The target is a WYL domain-containing protein: MPSTAYPLFRNAILGEQQVVCDYGGRSRELCPHIIGTNKRGEEVVLAWQFAGESSGPLPQWRCLKLANVSNARARSGRWHEGGSHRTTQTCVSDIDLDINVHVRKRR

The starting binder is a nanobody: EVQLVESGGGLVQPGGSLRLSCAASGFTLSTAYMSWVRQAPGKGLEWIGTIYDTGSTEYNPSLKSLVTISRDNSKNTLYLQMNSLRAEDTATYYCAAELNPEFHGPDGDEDYWGQGTTVTVSS

A model of the two together, with the target as the first chain:
Amino acid sequence: MPSTAYPLFRNAILGEQQVVCDYGGRSRELCPHIIGTNKRGEEVVLAWQFAGESSGPLPQWRCLKLANVSNARARSGRWHEGGSHRTTQTCVSDIDLDINVHVRKRR
Amino acid sequence: EVQLVESGGGLVQPGGSLRLSCAASGFTLSTAYMSWVRQAPGKGLEWIGTIYDTGSTEYNPSLKSLVTISRDNSKNTLYLQMNSLRAEDTATYYCAAELNPEFHGPDGDEDYWGQGTTVTVSS
């Protein structure tokens, strides 16, 4: 079942917007890239955290369970492309929307 | 090997109190997000609360006044204190772990669950 955060994150991907939210007891500033469900059927988003609170260095990829996101809001700002990785991401197994496939391919 | 073993369940009278334990091995408990979840007979899973790596806690609002989650990092053990127990609190209680949630990069995490401990509240 979609969470209340799912449409917000999905629309942010479509509009290349940043999202600010709370996750894991920390304020996060994110650029969402890929949204869908994981292998267990949970709603997830792969996002690039470029600012906010973290226990380790930033920027960094985050695999967020959307049920655990609170106080989410979208905003305009610089869209951060994200770092490369050696392997195909495994956060989102059933992809609904991927910014580099479904949004940016027209352009 | 990651293992979570719950203990401390049993039969308790209404109005009583009980403390459940979850012994963790194969990872450092204080770096994980740790949760308690319960399942009453014939019902779905009900989230009780989570203690984050920072030590801060979040609770199911309907249970917040009745439960307290804590941990002892030196024993790698998670606790659930339950008070004012009623028949509706009869359930199997599970602990669950999301390991290293800040360091997975672009990959998903696997949740780990214990086998559960059964609490029965009956007069």
């Amino acid at each position: 079942m979609p969470s209340t955060a799912y449409p917000l994150f999905r629309n942010a991907i479509l509009g290349e917007q940043q999202v600010v939210c709370d996750y894991g007891g920390r304020s996060r500033e994110l650029c969402p890239h890929i949204i869908g469900t994981n292998k267990r059927g949970e709603e997830v988003v792969l996002a690039w955290q470029f600012a906010g609170e973290s226990s380790g260095p930033l920027p960094q990829w985050r695999c967020l369970k959307l049920a655990n996101v609170s106080n989410a809001r979208a905003r305009s700002g610089r869209w951060h492309e994200g770092g490369s990785h050696r392997t195909t991401q495994t956060c989102v197994s059933d992809i609904d929307l991927d910014i580099n496939v479904h949004v940016r391919k027209r352009r | 090997e990651v293992q979570l073993v719950e203990s401390g369940g049993g039969l308790v009278q209404p109005g009583g109190s009980l403390r459940l334990s979850c012994a963790a091995s194969g990872f450092t408990l204080s770096t994980a997000y740790m949760s308690w979840v319960r399942q009453a007979p014939g019902k779905g899973l009900e989230w009780i609360g989570t203690i984050y790596d920072t030590g801060s806690t979040e609770y199911n609002p309907s249970l917040k006044s009745l439960v307290t989650i804590s941990r002892d990092n030196s024993k790698n053990t998670l606790y659930l204190q339950m008070n004012s127990l009623r028949a509706e609190d009869t359930a199997t209680y599970y602990c669950a772990a999301e390991l290293n949630p800040e360091f997975h990069g672009p990959d998903g995490d696997e949740d780990y669950w214990g086998q559960g401990t059964t609490v029965t509240v009956s007069s």

Residues are numbered sequentially along each chain, with no antibody numbering scheme. All structures and mutational effects here come from computation, not from experiment.

The site spans strands and loops of the target and is rich in positive charge. The binder's acidic CDR3 pairs E102 with target R26, R28 and R62, E98 and E111 with target K65, and E110 with target K39. In the same loop, P106 rests against target L46, W61 and H85. Binder Y33 in CDR1 and Y52 in CDR2 cover target G24.

Step 1 sets E102→D + D111→E against the starting sequence, and predicted binding favors the variant. The shorter D102 gives up target R26, keeps its salt bridges to R28 and R62, and hydrogen-bonds to S55. The longer E111 reaches target R40 while holding K65. Both charges are conserved, so side-chain reach probably matters, though neither mutation is tested alone. This variant becomes the parent sequence, the best so far and the basis for further mutations.

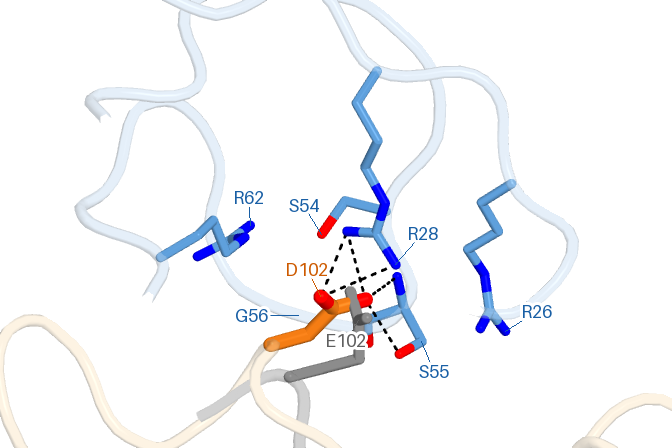
E102→D near target R26, R28, S55 and R62, with the old side chain gray, the new one orange and target residues blue. Here and below, any dashes link polar atoms that lie close in one sampled model; the text goes by what most predictions agree on, which may be fewer bonds.

In step 2, the D102→L + G105→I + G108→S variant's predicted affinity sinks far below that of the parent sequence. No reliable binding mode emerges. Leucine cannot replace the salt bridges to target R28 and R62, and side chains in place of the glycines may crowd CDR3.

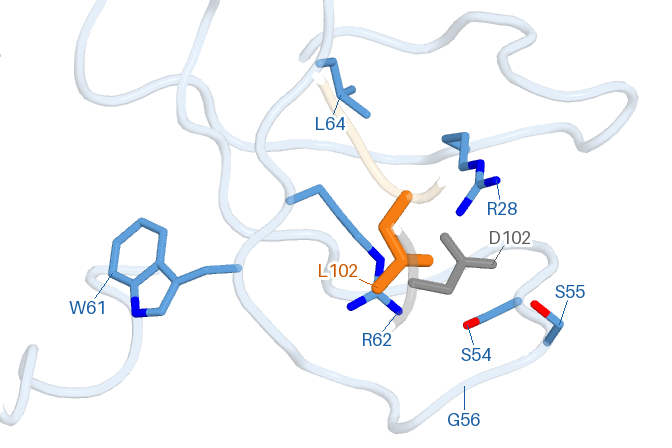
D102→L overlaid on the parent pose, near target R28, S55 and R62.

Step 3 brings F103→R + E111→Y, and modelled binding is sharply reduced. The variant's placement is uncertain. In the parent sequence, F103 lies along target S55, G56 and P57, and E111 pairs with target R40 and K65. Adding a cation and removing an acid plausibly suits this basic surface poorly.

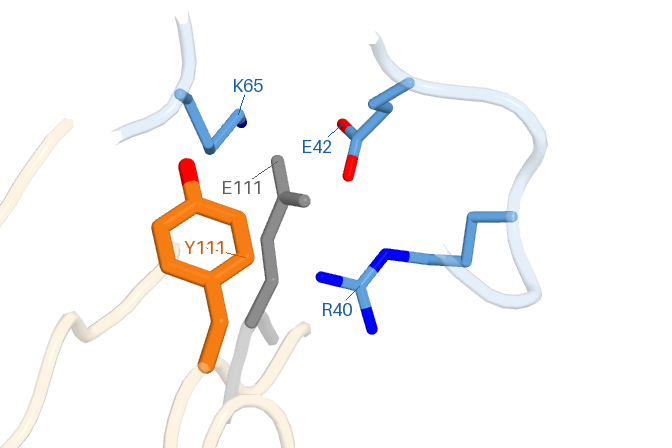
E111→Y beside target R40, E42 and K65.

In step 4, G105→P is predicted to reduce affinity greatly. Binder G105 only grazes target L46 and the strand from Q60 to C63, so lost contacts explain little. With no dependable model of the variant, one can only infer that the loop needs glycine's small size or backbone freedom.

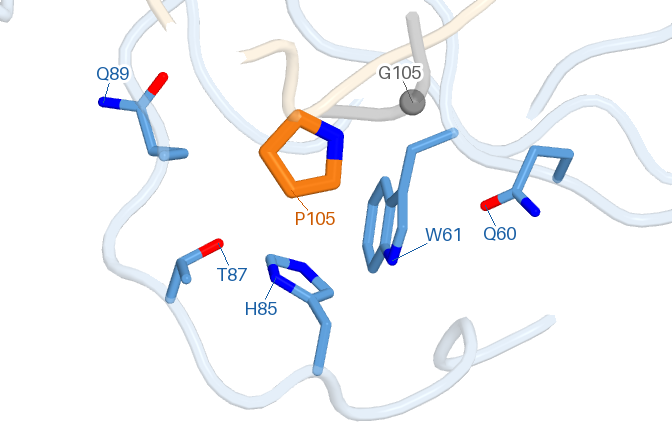
G105→P near target Q60, W61, H85 and Q89.

Step 5 compares Y52→L with the parent sequence, which holds a large predicted advantage. The leucine variant has no convincing placement. A flat ring may cover the exposed backbone at target G24 better than a branched side chain can.

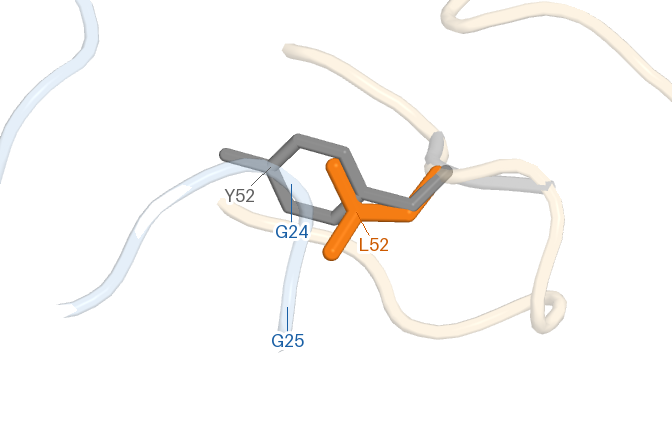
Y52→L overlaid on the parent pose, beside target G24 and G25.

With D53→E in step 6, computed affinity falls well below that of the parent sequence. Binder D53 in CDR2 forms a salt bridge with target R26. Glutamate keeps the charge but yields no trustworthy complex, suggesting that its extra methylene fits poorly.

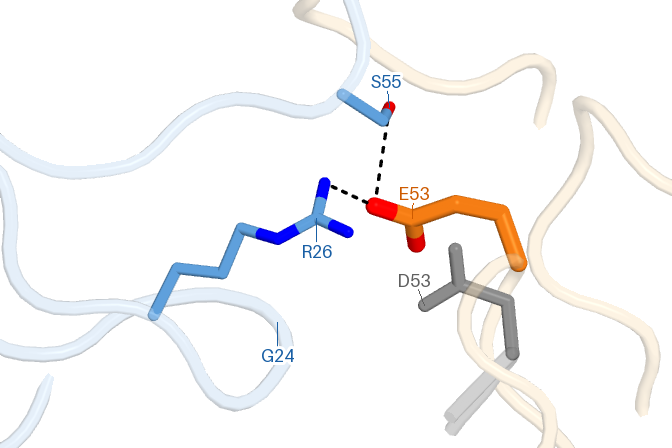
D53→E near target G24, R26 and S55.

After D102→H + P106→L in step 7, expected binding is much weaker. The bound arrangement is unresolved, but histidine removes the acid facing target R28 and R62, and leucine removes the rigid ring seated against target L46, W61 and H85. Either could be responsible.

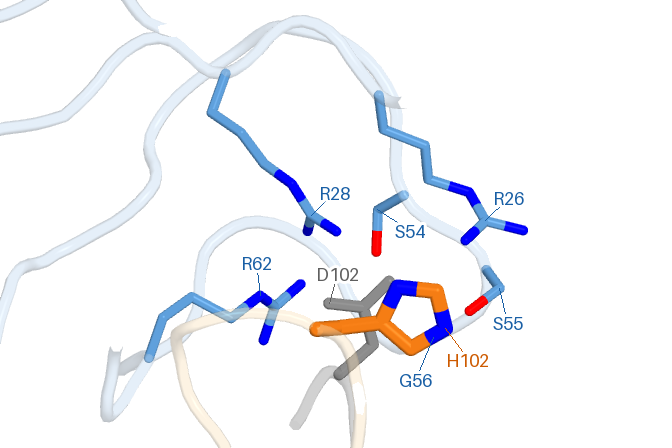
D102→H superimposed on the parent pose, among target R26, R28, S55 and R62.

Step 8, D102→N + G105→I + E111→Y, is predicted to cut affinity severely. The variant cannot be placed with confidence. It lacks the acids that pair with target R28, R62, R40 and K65, and although asparagine resembles aspartate in shape, it cannot form a salt bridge.

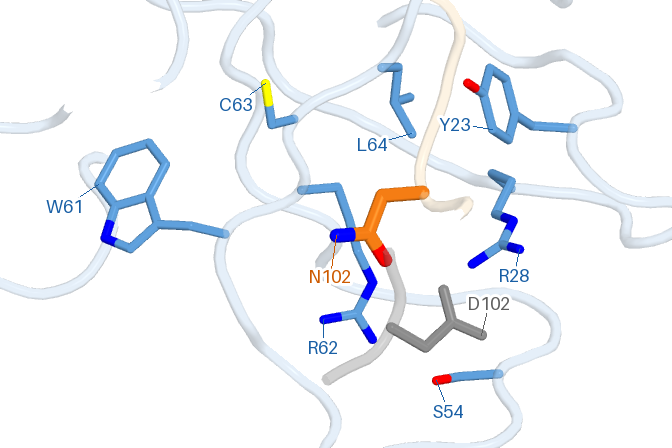
D102→N overlaid on the parent pose, near target R28, S54 and R62.

Step 9 weighs Y52→F + E98→Q + D102→S against the parent sequence, and the prediction strongly favors the parent. The mutations remove a hydroxyl from the ring over target G24, neutralize an acid that hydrogen-bonds to target Y23 and N68, and take away the partner of target R28 and R62. Without a credible complex or single mutants, their effects cannot be separated.

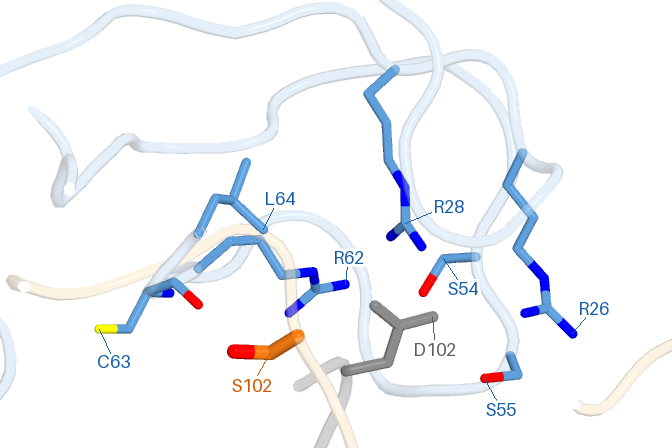
D102→S superimposed on the parent pose, near target R28, S55 and R62.

In step 10, the F103→W variant's predicted affinity rises above that of the parent sequence. Tryptophan still lies against target G56 and P57 and adds a hydrogen bond to the S55 backbone. Binder P101 and D102 gain hydrogen bonds to target S55 and S54, respectively, and binder Y33 gains one to target R28, while binder E98 loses those to target Y23 and N68. The larger ring seems to settle CDR3 against this target loop. W103 joins the parent sequence.

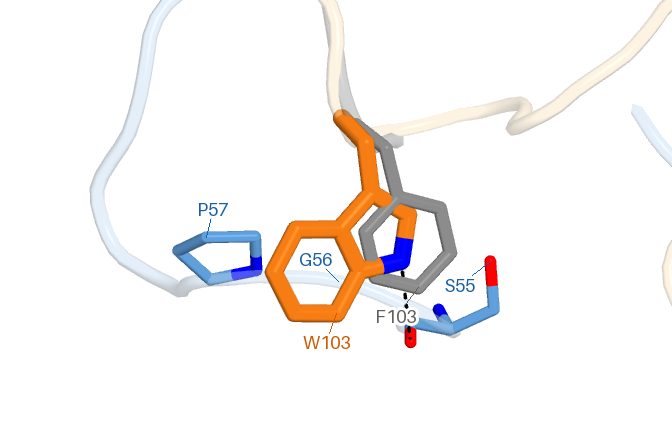
F103→W against target S55, G56 and P57.

Following P106→Y in step 11, modelled binding drops steeply. Tyrosine keeps proline's packing against target L46, W61 and Q89 and adds H85, but loses the backbone hydrogen bond to C91. Binder P101 and W103 also lose their bonds to target S55, as does binder D107 to target T90. The bulk may push the loop out of register.

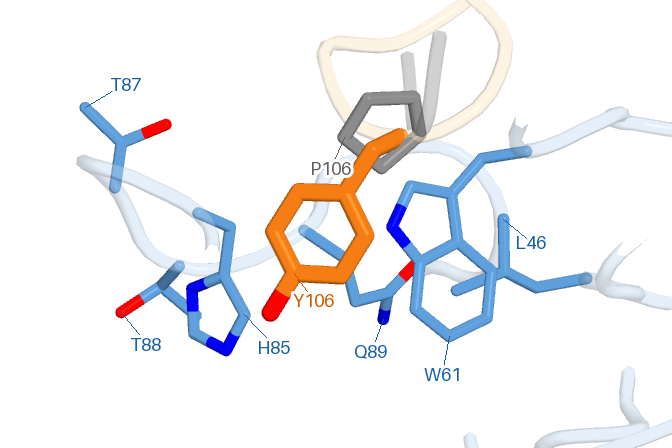
P106→Y among target L46, W61, H85 and Q89.

In step 12, G105→N + P106→W is predicted to weaken affinity greatly. N105 now touches target R62 and C63, and W106 hydrogen-bonds to the backbone of target T87. However, the backbone bond to target C91 disappears, along with those from binder P101 and D102 to target S55 and S54. New contacts need not mean a better fit.

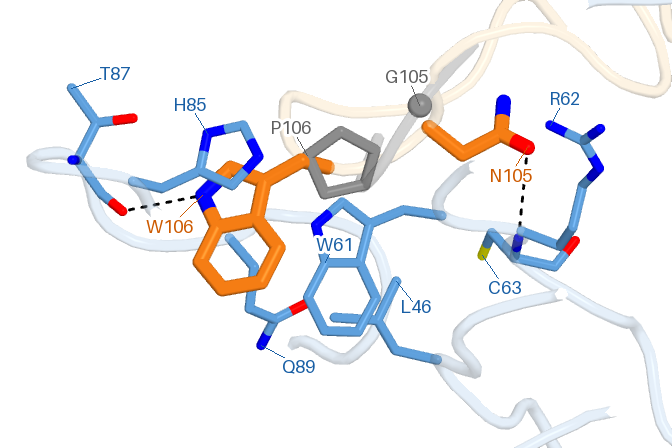
G105→N + P106→W near target W61, R62, C63 and T87.

Step 13 matches L29→I + Y33→W + D109→Q against the parent sequence, and the predicted advantage goes to the variant. In CDR1, W33 keeps contact with target G24 and trades a hydrogen bond to R28 for packing against Y23. In CDR3, Q109 gives up salt bridges to target R40 and K65, instead lying against K65 and hydrogen-bonding to the C63 backbone. Binder position 29 has no lasting target contact before or after. Closer fit may outweigh the lost charge, but no mutation can be credited alone. All three enter the parent sequence.

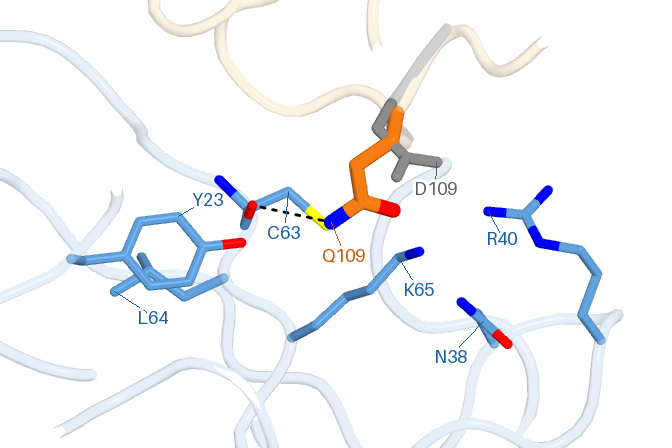
D109→Q near target R40, C63 and K65.

With P106→W + G108→Y in step 14, computed affinity lands far below that of the parent sequence. W106 retains the backbone bonds to target T90 and C91, so losing the C91 bond cannot explain every result at this position. Y108 adds packing against target N38, K39 and R40. The cost may lie elsewhere, as binder D102 loses its salt bridge to target R62 and binder W103 lets go of target S55.

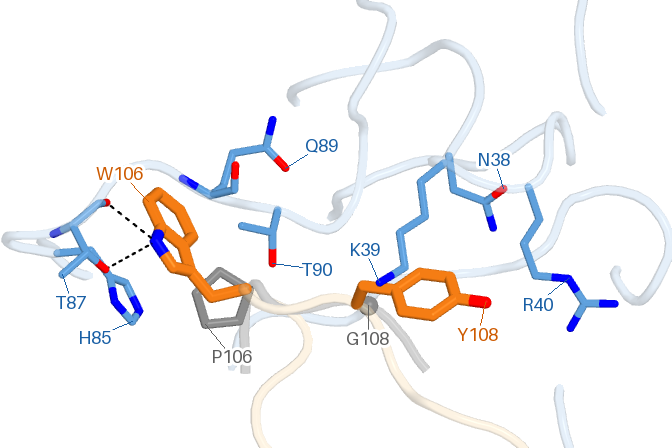
P106→W + G108→Y near target N38, K39, R40, H85 and T90.

After E111→R in step 15, predicted binding is greatly reduced. Binder E111 sits near the like-charged target E42 but pairs with target K65. Arginine gives no reliable complex, and repulsion from target K65 and R40 plausibly outweighs any attraction to E42.

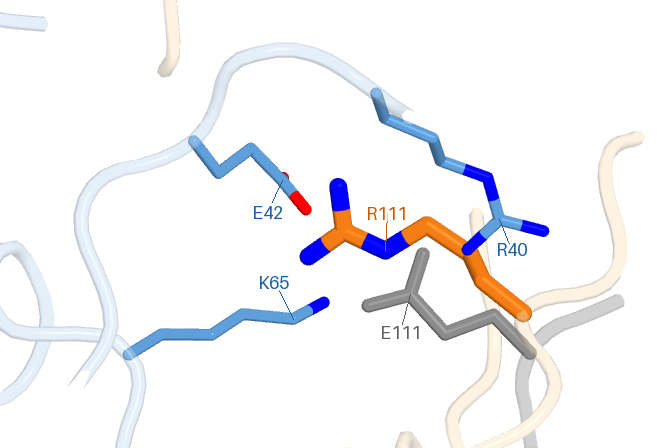
E111→R beside target R40, E42 and K65.

Step 16, D102→E + Q109→D, is predicted to lower affinity substantially. Restoring these starting residues brings back salt bridges to target R26 and K65. Yet binder positions 101 to 103 lose their hydrogen bonds to target S55, and position 109 loses its bond to the backbone of target C63. Those bonds appear to be worth more than the added charge pairs.

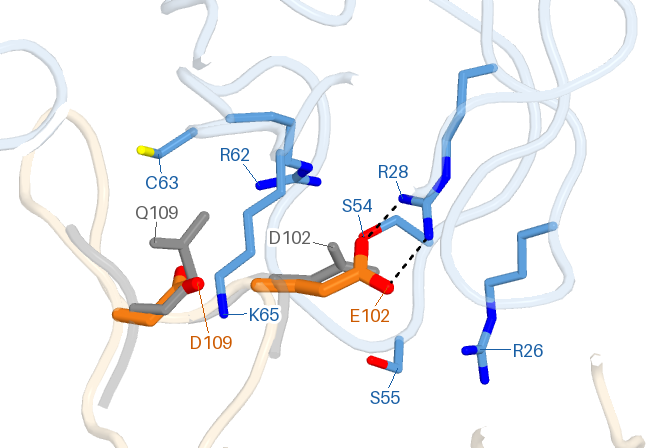
D102→E + Q109→D near target R26, S55, C63 and K65.

Step 17 sets D102→M + G105→D + G108→K against the parent sequence, which leads by a wide predicted margin. No clear binding mode is found. Methionine cannot form salt bridges with target R28 and R62, and charged side chains replacing the glycines may distort the loop around binder P106.

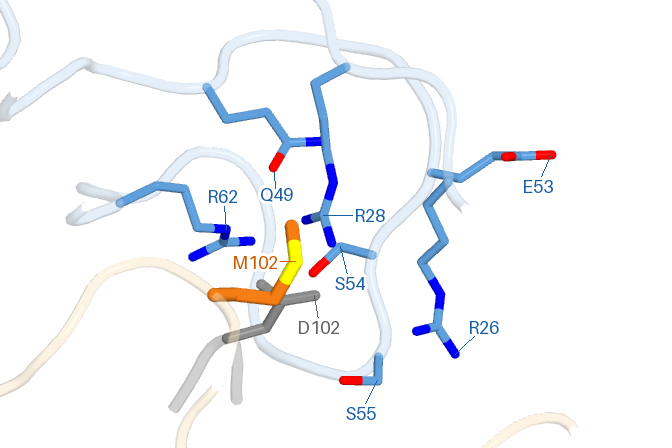
D102→M overlaid on the parent pose, near target R28, S54, S55 and R62.

In step 18, the D102→Q + Q109→Y variant's expected affinity falls far short of the parent sequence's. The binder docks differently. Q102 moves to target Q60 and C63, while Y109 contacts target Y23, R28, R62 and L64. Losing the acid may release the loop from its original seat.

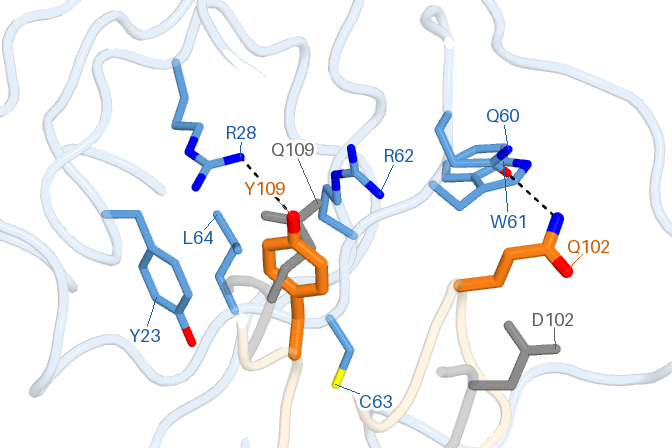
D102→Q + Q109→Y near target Y23, R28, Q60 and C63, with the parent binder overlaid on the variant's pose.

After Y52→D + D102→E + W103→S in step 19, modelled binding is much poorer. The binder again shifts, with E102 now meeting target K39 and R40. D52 has no stable contact where tyrosine covers target G24 and G25, and S103 merely brushes target T90. The aromatic rings may help hold the original orientation.

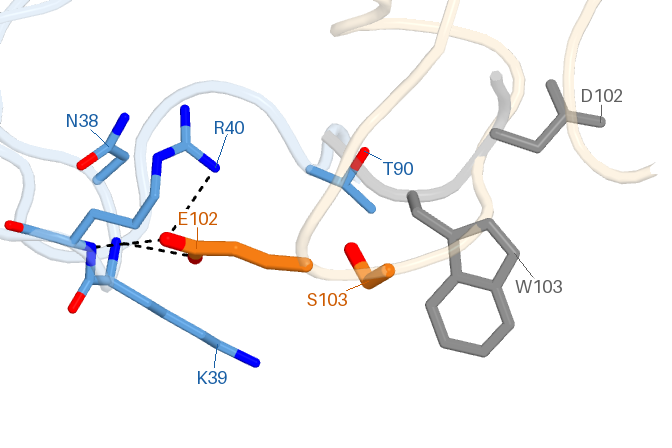
D102→E + W103→S near target K39, R40 and T90, with the parent binder overlaid on the variant's pose.

The best design is the parent sequence from step 13, which carries L29→I + Y33→W + E102→D + F103→W + D109→Q + D111→E and is predicted to bind far better than the start.

Its sequence is: EVQLVESGGGLVQPGGSLRLSCAASGFTISTAWMSWVRQAPGKGLEWIGTIYDTGSTEYNPSLKSLVTISRDNSKNTLYLQMNSLRAEDTATYYCAAELNPDWHGPDGQEEYWGQGTTVTVSS

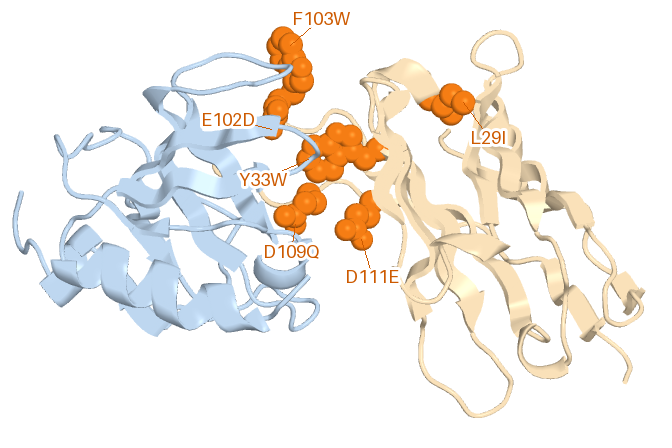
The final complex, with the target pale blue, the binder pale orange and side chains that differ from the start as orange spheres.

Against this target, the predictions favor precisely placed acids: aspartate at binder position 102 for target R28, R62, S54 and S55, aspartate at 53 for target R26, and glutamate at 111 for target K65. They also favor aromatic rings over the target's glycine-containing loops, with binder W103 along S55 to P57, binder Y52 over G24 and G25, and binder W33 over Y23 and G24. The middle of CDR3 fares best when compact, with G105 and G108 around a P106 that rests against target L46 and W61 and bonds to the backbone at T90 and C91. Neutral, polar Q109 suits the backbone of target C63. Support for W33, D102, G108 and Q109, and for glutamate over aspartate at 111, comes only from combined mutations.

The predictions disfavor removing the acid at binder position 102, reversing the charge at 111, lengthening D53, replacing the rings at 52 and 103 with non-aromatic side chains, and adding bulk at 105, 106 or 108, even when that bulk makes new contacts.